# Design review: a nanobody against the NAS-39 CUB domain

Target, the CUB domain of the Caenorhabditis elegans zinc metalloproteinase NAS-39: CFFEVNAPAGDINSPNYPNDYPKGQNCSWHFVTTPGHRLMLTFSSFQVEEHAQCKYDAVSVYDGGDGSAQLAGVFCGLAPPPLLLSSSNELYLTFSSDASVSRRGFQAHYTSL

Starting binder, a 122-residue nanobody (VHH): QVQLQESGGGLVQAGGSLRLSCAAAGRNFRILSVGWFRQAPGKEREFVGTMILLIDVPYYADSVKGRFIISRDNAKNTVYLQMNSLKPEDTAVYYCAAQVEGSTEPYEYGYWGQGTQVTVSS

Folding the sequences together gives this model.
């Protein structure tokens, strides 16, 4: 599942949110806003299968337009990522889940600044 | 460089209230968010809630929603955790942590306080 996100503000969710996300997911969101603006991403809900290196299920955030951009972080577990603020007008987020444990997933809010 | 100090912990009866403070000190810093965490003996540290200072919006863990309120006082450079309807299960050391703009790990809580003990008796 792949989403182009071009609105200046809105929400994104893991699949099935607020129910548990499906197993074996690979989803991505490519955020693009007005050149010269930045994107702010906050997580209001975050429950992803915990692992010390997030090897099972993970949300990965890249500061740019795709997975070759600077990795901002890889997140899993029950603590939401802190505020994520892009350096440019693009942000790229991926969500992957493995074949086993599923949790409620996430809801995140984005806005153009 | 940012230094954080929690205060306001103590002993309280179940059903009671406490307000914790997280005071930030230092120079040439901008805090983007403040998180509250707690750790009970023998357990892993648990997320409690966060305040996104840029937009003045708090988020809470499910276990404390409706009972805890995070607020701030910009003039005092302080974030508060108001804990209501306390239960013995809330007994823990409470830590505040800050995400600071321009830090080497900008997408993490890079600065942590020393913690304040909260004990809820039945």
């Amino acid at each position: 599942c792949f989403f182009e996100v071009n609105a200046p503000a809105g929400d994104i969710n893991s699949p099935n949110y607020p129910n548990d996300y499906p197993k074996g997911q690979n989803c991505s969101w490519h955020f693009v806003t007005t050149p010269g603006h930045r994107l702010m991403l906050t997580f209001s809900s975050f429950q992803v299968e915990e692992h010390a290196q997030c090897k099972y299920d993970a949300v990965s955030v890249y500061d740019g337009g795709d997975g070759s951009a600077q990795l901002a972080g890889v997140f899993c577990g029950l603590a939401p990522p802190p505020l994520l603020l892009s350096s440019s007008n693009e942000l790229y987020l991926t969500f992957s889940s493995d074949a086993s444990v599923s949790r409620r997933g996430f809801q995140a809010h984005y806005t153009s600044l | 460089q940012v230094q954080l100090q929690e205060s306001g912990g103590g002993l309280v009866q179940a059903g009671g209230s406490l307000r914790l403070s997280c005071a930030a000190a230092g120079r040439n810093f901008r805090i983007l968010s403040v998180g509250w965490f707690r750790q009970a003996p023998g357990k892993e540290r648990e997320f409690v809630g966060t305040m996104i200072l840029l937009i003045d919006v708090p988020y809470y863990a499910d276990s404390v929603k409706g009972r805890f309120i995070i607020s701030r006082d910009n003039a005092k450079n302080t974030v508060y955790l108001q804990m209501n309807s306390l239960k013995p299960e809330d007994t823990a050391v409470y830590y505040c942590a800050a995400q600071v703009e321009g830090s080497t790990e900008p997408y993490e809580y890079g600065y942590w306080g020393q913690g304040t003990q909260v004990t809820v008796s039945s």

The site combines a strand carrying target M40, T42 and S44 with a largely nonpolar loop running from A79 to L85. The binder's CDR2 lies against the strand, while CDR1, CDR3 and framework residue F47 meet the loop. At one edge, binder D62 forms a salt bridge with target R104.

All structures and effects on binding here come from computational prediction, and none is measured. Residues are numbered sequentially along each chain, without an antibody numbering scheme. Each variant is built on and compared with the template, meaning the best design so far.

## The CDR2 flank and CDR3

With P58->A, predicted affinity rises. Neither proline nor alanine holds a steady contact with the target at this CDR2 position, so contacts do not explain the gain. Removing proline's backbone constraint may let the loop settle more comfortably. The change enters the template.

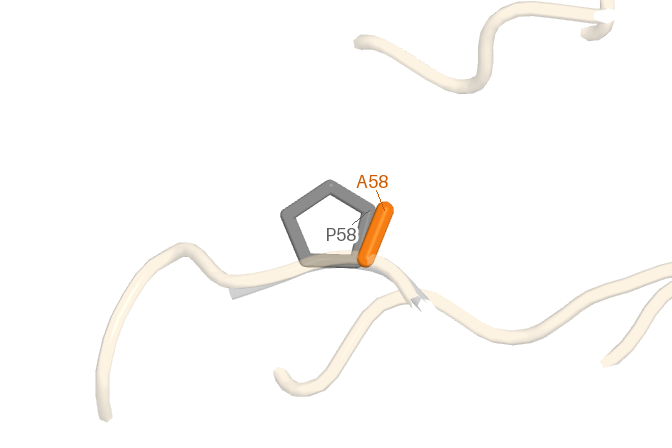
P58->A, with the old side chain in gray and the new one in orange; target residues, blue in the close-ups, are too distant to be drawn here. Throughout, dashed lines are the polar contacts of just the one model drawn; a bond that most other predictions lack is treated as absent in the text.

Y59->L/Y107->V makes predicted affinity fall sharply. In CDR2, Y59 rests against target F43, S44 and H109, whereas leucine reaches only S44. In CDR3, valine keeps Y107's contacts with target A72 and L84 and adds F75, but gives up hydrogen bonds to D63 and the L85 backbone. Both replacements are shorter and entirely nonpolar, and either could be responsible. The template keeps its tyrosines.

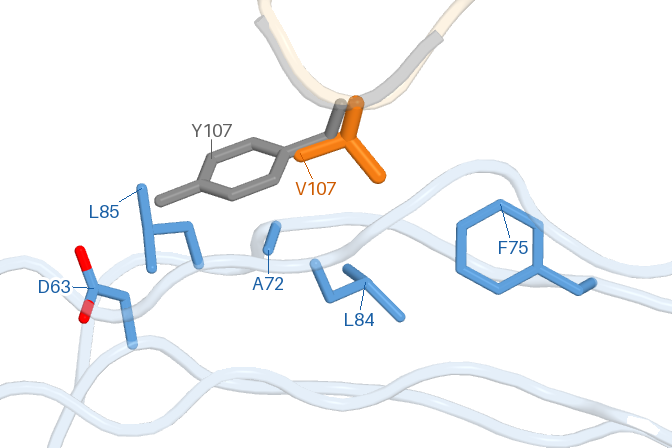
Y107->V beside target D63, A72, F75, L84 and L85.

## CDR2 between the strand and the loop

Predicted affinity rises with I52->Y/E105->R. Binder I52 touches only target T42. Tyrosine extends from there to P82 and L83 and hydrogen-bonds to the backbone of F43 and P81, bridging strand and loop. Nearby, binder S33 gains a hydrogen bond to the target L83 backbone, and an unfavorable approach between binder E44 and target E50 disappears.

Position 105 in CDR3 has no steady contact before or after. The tyrosine is therefore the likelier cause, although this pair alone cannot establish that. Both changes are carried forward.

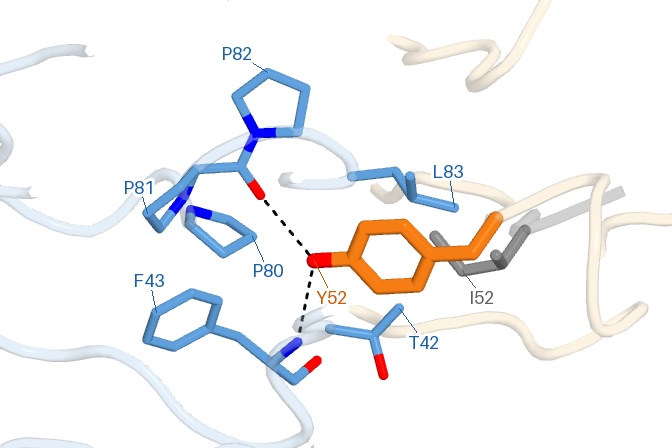
I52->Y among target T42, F43 and P80 to L83.

On Y52->F, predicted affinity falls steeply, and the variant yields no reliable binding pose. There are no new contacts to compare, but the only chemical difference is the missing hydroxyl. This suggests that the tyrosine's bonds to the target backbone help fix the binder in place. Y52 stays.

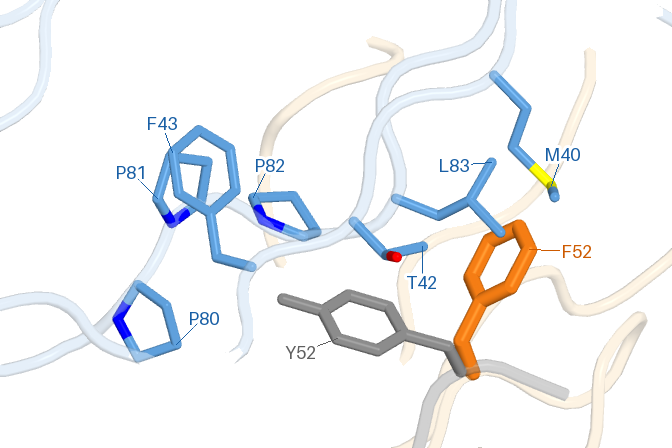
Y52->F, with the variant laid onto the template's pose, near target M40, T42, F43 and P80 to L83.

Y52->F/L54->W also brings a large fall in predicted affinity. A pose is available this time: phenylalanine still lies against target T42, P82 and L83, but the bonds to F43 and P81 are gone, as is binder S33's bond to L83. Tryptophan trades L54's contacts with target M40 and L83 for L85 and L113. Since Y52->F is costly by itself, the tryptophan's own effect is unclear, and neither change is kept.

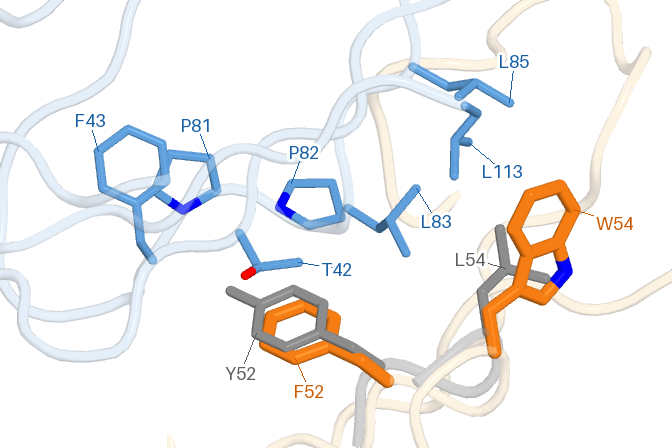
Y52->F/L54->W with target T42, F43, P81 to L83, L85 and L113.

Trimming CDR2 with I55->A raises predicted affinity. Isoleucine touches target M40 and T42, and alanine retains only M40, while binder Y52 gains a contact with target F43. The branched side chain may crowd the strand, so that a methyl group allows the neighboring tyrosine to seat better. A55 joins the template.

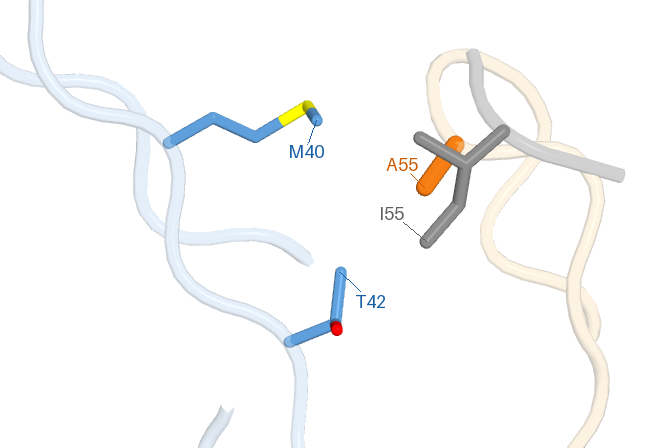
I55->A next to target M40 and T42.

For the reversion Y52->I, predicted affinity falls a long way. Isoleucine touches target T42 and L83 but loses F43, P82 and the backbone hydrogen bonds. Binder S33 and Y59 also lose their bonds to the backbone of target L83 and F46, respectively. Because R105 is still present, this variant supports crediting the earlier paired gain to Y52, which remains in the template.

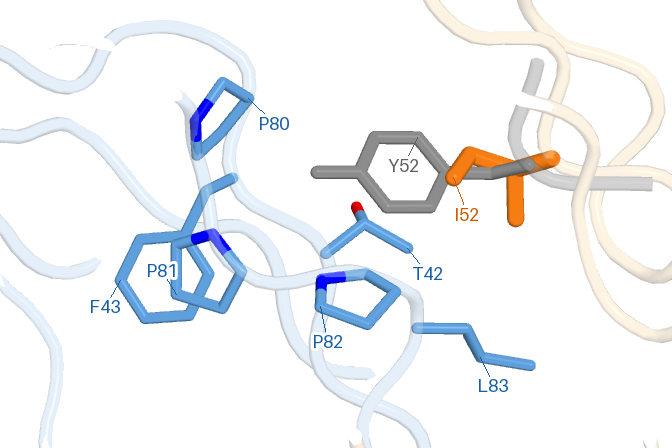
Y52->I facing target T42, F43 and P80 to L83.

## Around target R38, M40 and L83

E101->F leaves predicted affinity essentially unchanged. In the template, this CDR3 glutamate forms a salt bridge with target R38, while phenylalanine leans on L85 instead. The nonpolar contact may offset the lost charge pair, or neither may contribute much. E101 is retained.

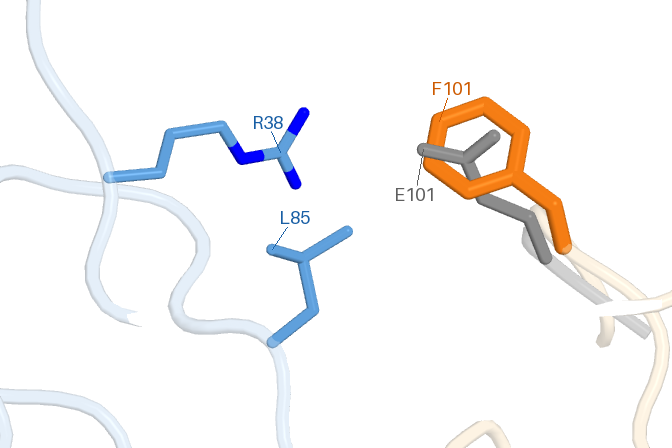
E101->F with target R38 and L85.

With A55->G, predicted affinity falls. Glycine loses alanine's contact with target M40, and binder S33's bond to the L83 backbone goes too. Position 55 seems to have a size optimum: isoleucine may be too bulky, while glycine offers no side chain and may loosen CDR2. The template keeps alanine.

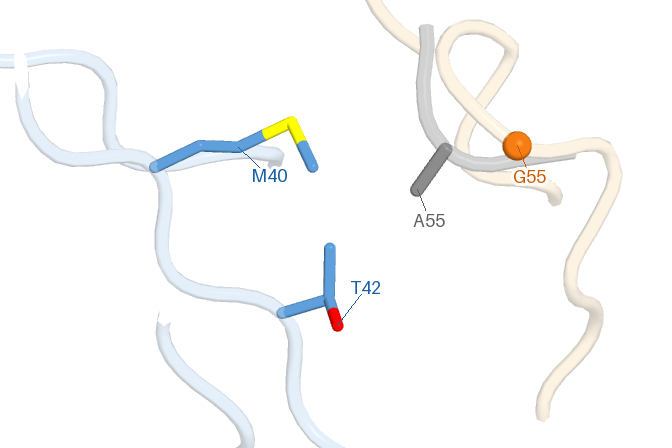
A55->G near target M40 and T42.

S33->D, in CDR1, produces a pronounced fall in predicted affinity. Serine hydrogen-bonds to the target L83 backbone, but aspartate finds no steady partner and the pose shifts. Binder Y52 loses target F43, binder Q99 loses its packing against L83, and the salt bridge from binder D62 to target R104 breaks. A carboxylate cannot donate a hydrogen bond as serine does and is costly to bury beside a nonpolar loop, which could explain the displacement. The change is discarded.

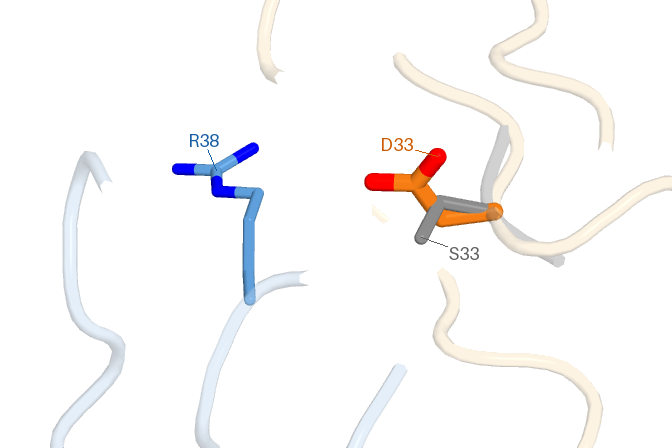
S33->D, with the template laid onto the variant's pose and target R38 drawn.

## CDR2 and CDR3 on either side of the target loop

Predicted affinity falls heavily for Y52->W/Y107->W, and no trustworthy pose emerges. In the template, Y52 bridges strand and loop, while Y107 lies against target V61, A72, L84 and L85 and bonds to the L85 backbone. Tryptophan is bulkier and places its hydrogen-bond donor differently, so it could disturb either site. The effects cannot be separated, and both tyrosines stay.

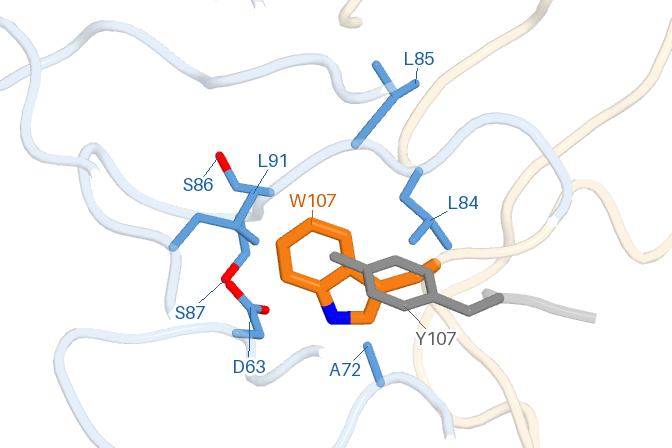
Y107->W near target D63, A72, L84 to S87 and L91.

Under Q99->N/Y107->P, both in CDR3, predicted affinity falls. The shorter asparagine preserves glutamine's contact with target P82 and its bond to the L83 backbone, but no longer packs against L83. Proline keeps only A72 from the tyrosine's patch, and the salt bridge to target R104 is lost elsewhere. Reduced coverage of the loop is a plausible cause, though neither change can be singled out. The template stands.

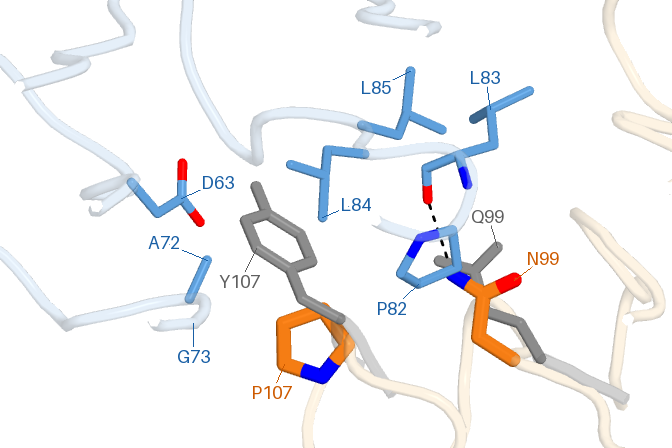
Q99->N/Y107->P with target D63, A72, G73 and P82 to L85.

L54->R holds predicted affinity about level. Arginine keeps leucine's contact with target M40, loses L83 and brings a positive charge near target R38. Its long, flexible chain may supply enough nonpolar surface while letting the charge reach solvent. Position 54 appears fairly tolerant, but with no gain, leucine is kept.

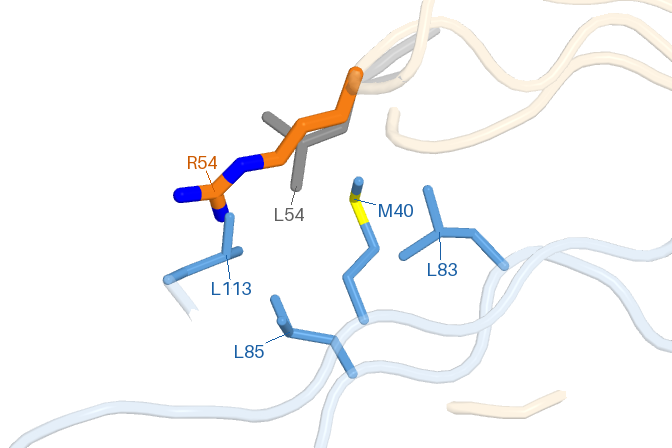
L54->R beside target M40, L83, L85 and L113.

Y52->R sends predicted affinity into a steep fall, leaving no dependable pose to inspect. Arginine can donate hydrogen bonds, but it presumably cannot reproduce the way a rigid ring rests on target T42, P82 and L83 while presenting a hydroxyl to the backbone. The variant is set aside.

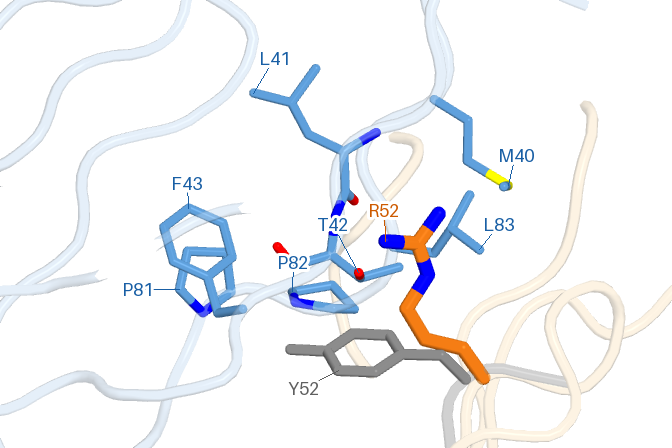
Y52->R, with the variant laid onto the template's pose, near target M40 to F43 and P81 to L83.

With L54->N/Y107->F, predicted affinity falls. Asparagine touches target M40 but not L83. Phenylalanine preserves the packing against V61, A72, L84 and L85 but lacks the bond to the L85 backbone. Binder S33 also loses its bond to target L83, and binder A55 leaves M40. The missing hydroxyl may matter, but the polar residue at 54 could contribute as well. Neither is adopted.

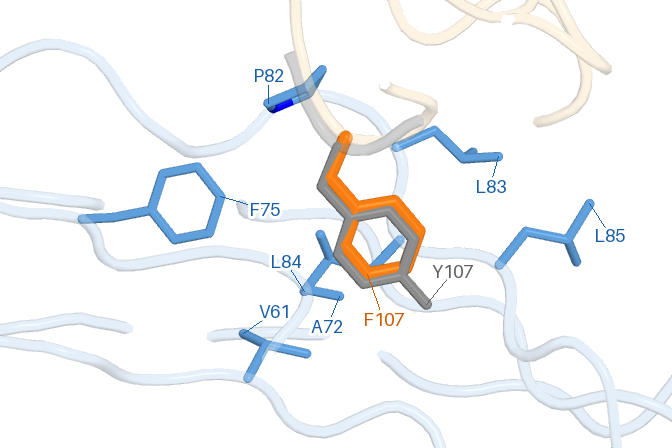
Y107->F among target V61, A72, F75 and P82 to L85.

Y107->T on its own makes predicted affinity fall. Threonine touches target A72 and L84 and forms a new hydrogen bond to the A72 backbone, but loses V61 and all contact with L85. A hydroxyl on a short side chain apparently cannot replace the tyrosine's reach and surface, so Y107 stays.

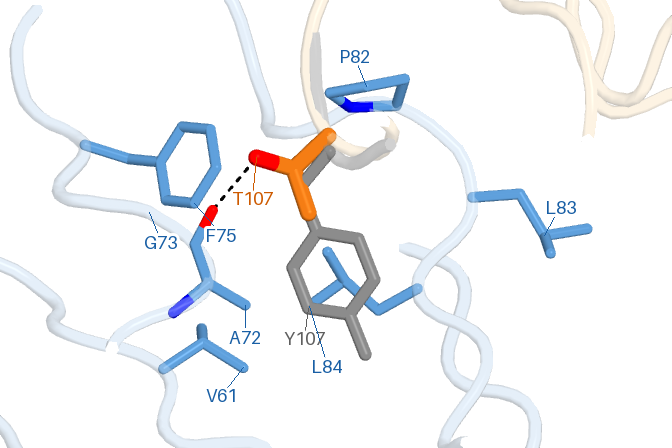
Y107->T near target V61, A72, G73, F75 and P82 to L84.

## The assembled interface

The best design carries I52->Y/I55->A/P58->A/E105->R. Its predicted affinity is far above that of the starting binder, and its interface is modelled with confidence.

Final binder: QVQLQESGGGLVQAGGSLRLSCAAAGRNFRILSVGWFRQAPGKEREFVGTMYLLADVAYYADSVKGRFIISRDNAKNTVYLQMNSLKPEDTAVYYCAAQVEGSTRPYEYGYWGQGTQVTVSS

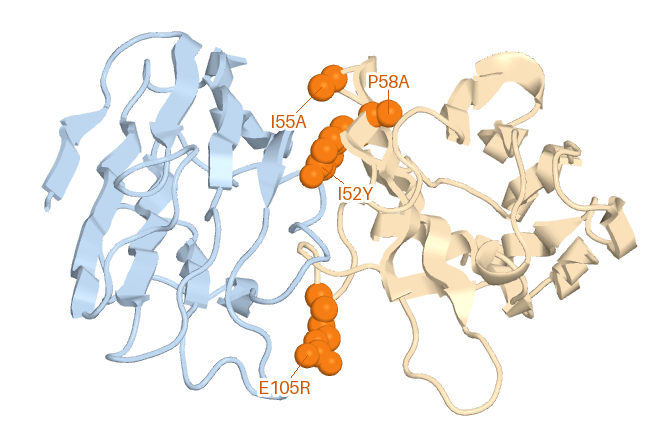
The final complex, with the target in pale blue, the binder in pale orange and side chains that differ from the start as orange spheres.

## What this target wants

The predictions favor a binder that covers the target's P80 to L85 loop while hydrogen-bonding to exposed backbone. The clearest preference is tyrosine at binder position 52, with its ring against target T42, P82 and L83 and its hydroxyl near F43 and P81. Tyrosine is also favored at 107, covering target V61, A72, L84 and L85, and a small hydrogen-bond donor such as serine suits 33. Binder Y59 and Q99 make further backbone bonds and are worth keeping, although they are changed only in pairs.

Alanine is favored at 55, against target M40, and at 58, where the benefit seems indirect. Positions 54 and 101 each tolerate a very different side chain, and R105 has no demonstrated role. The predictions argue against replacing Y52, shrinking Y107, placing an acid at 33, or using either glycine or a bulky branched residue at 55.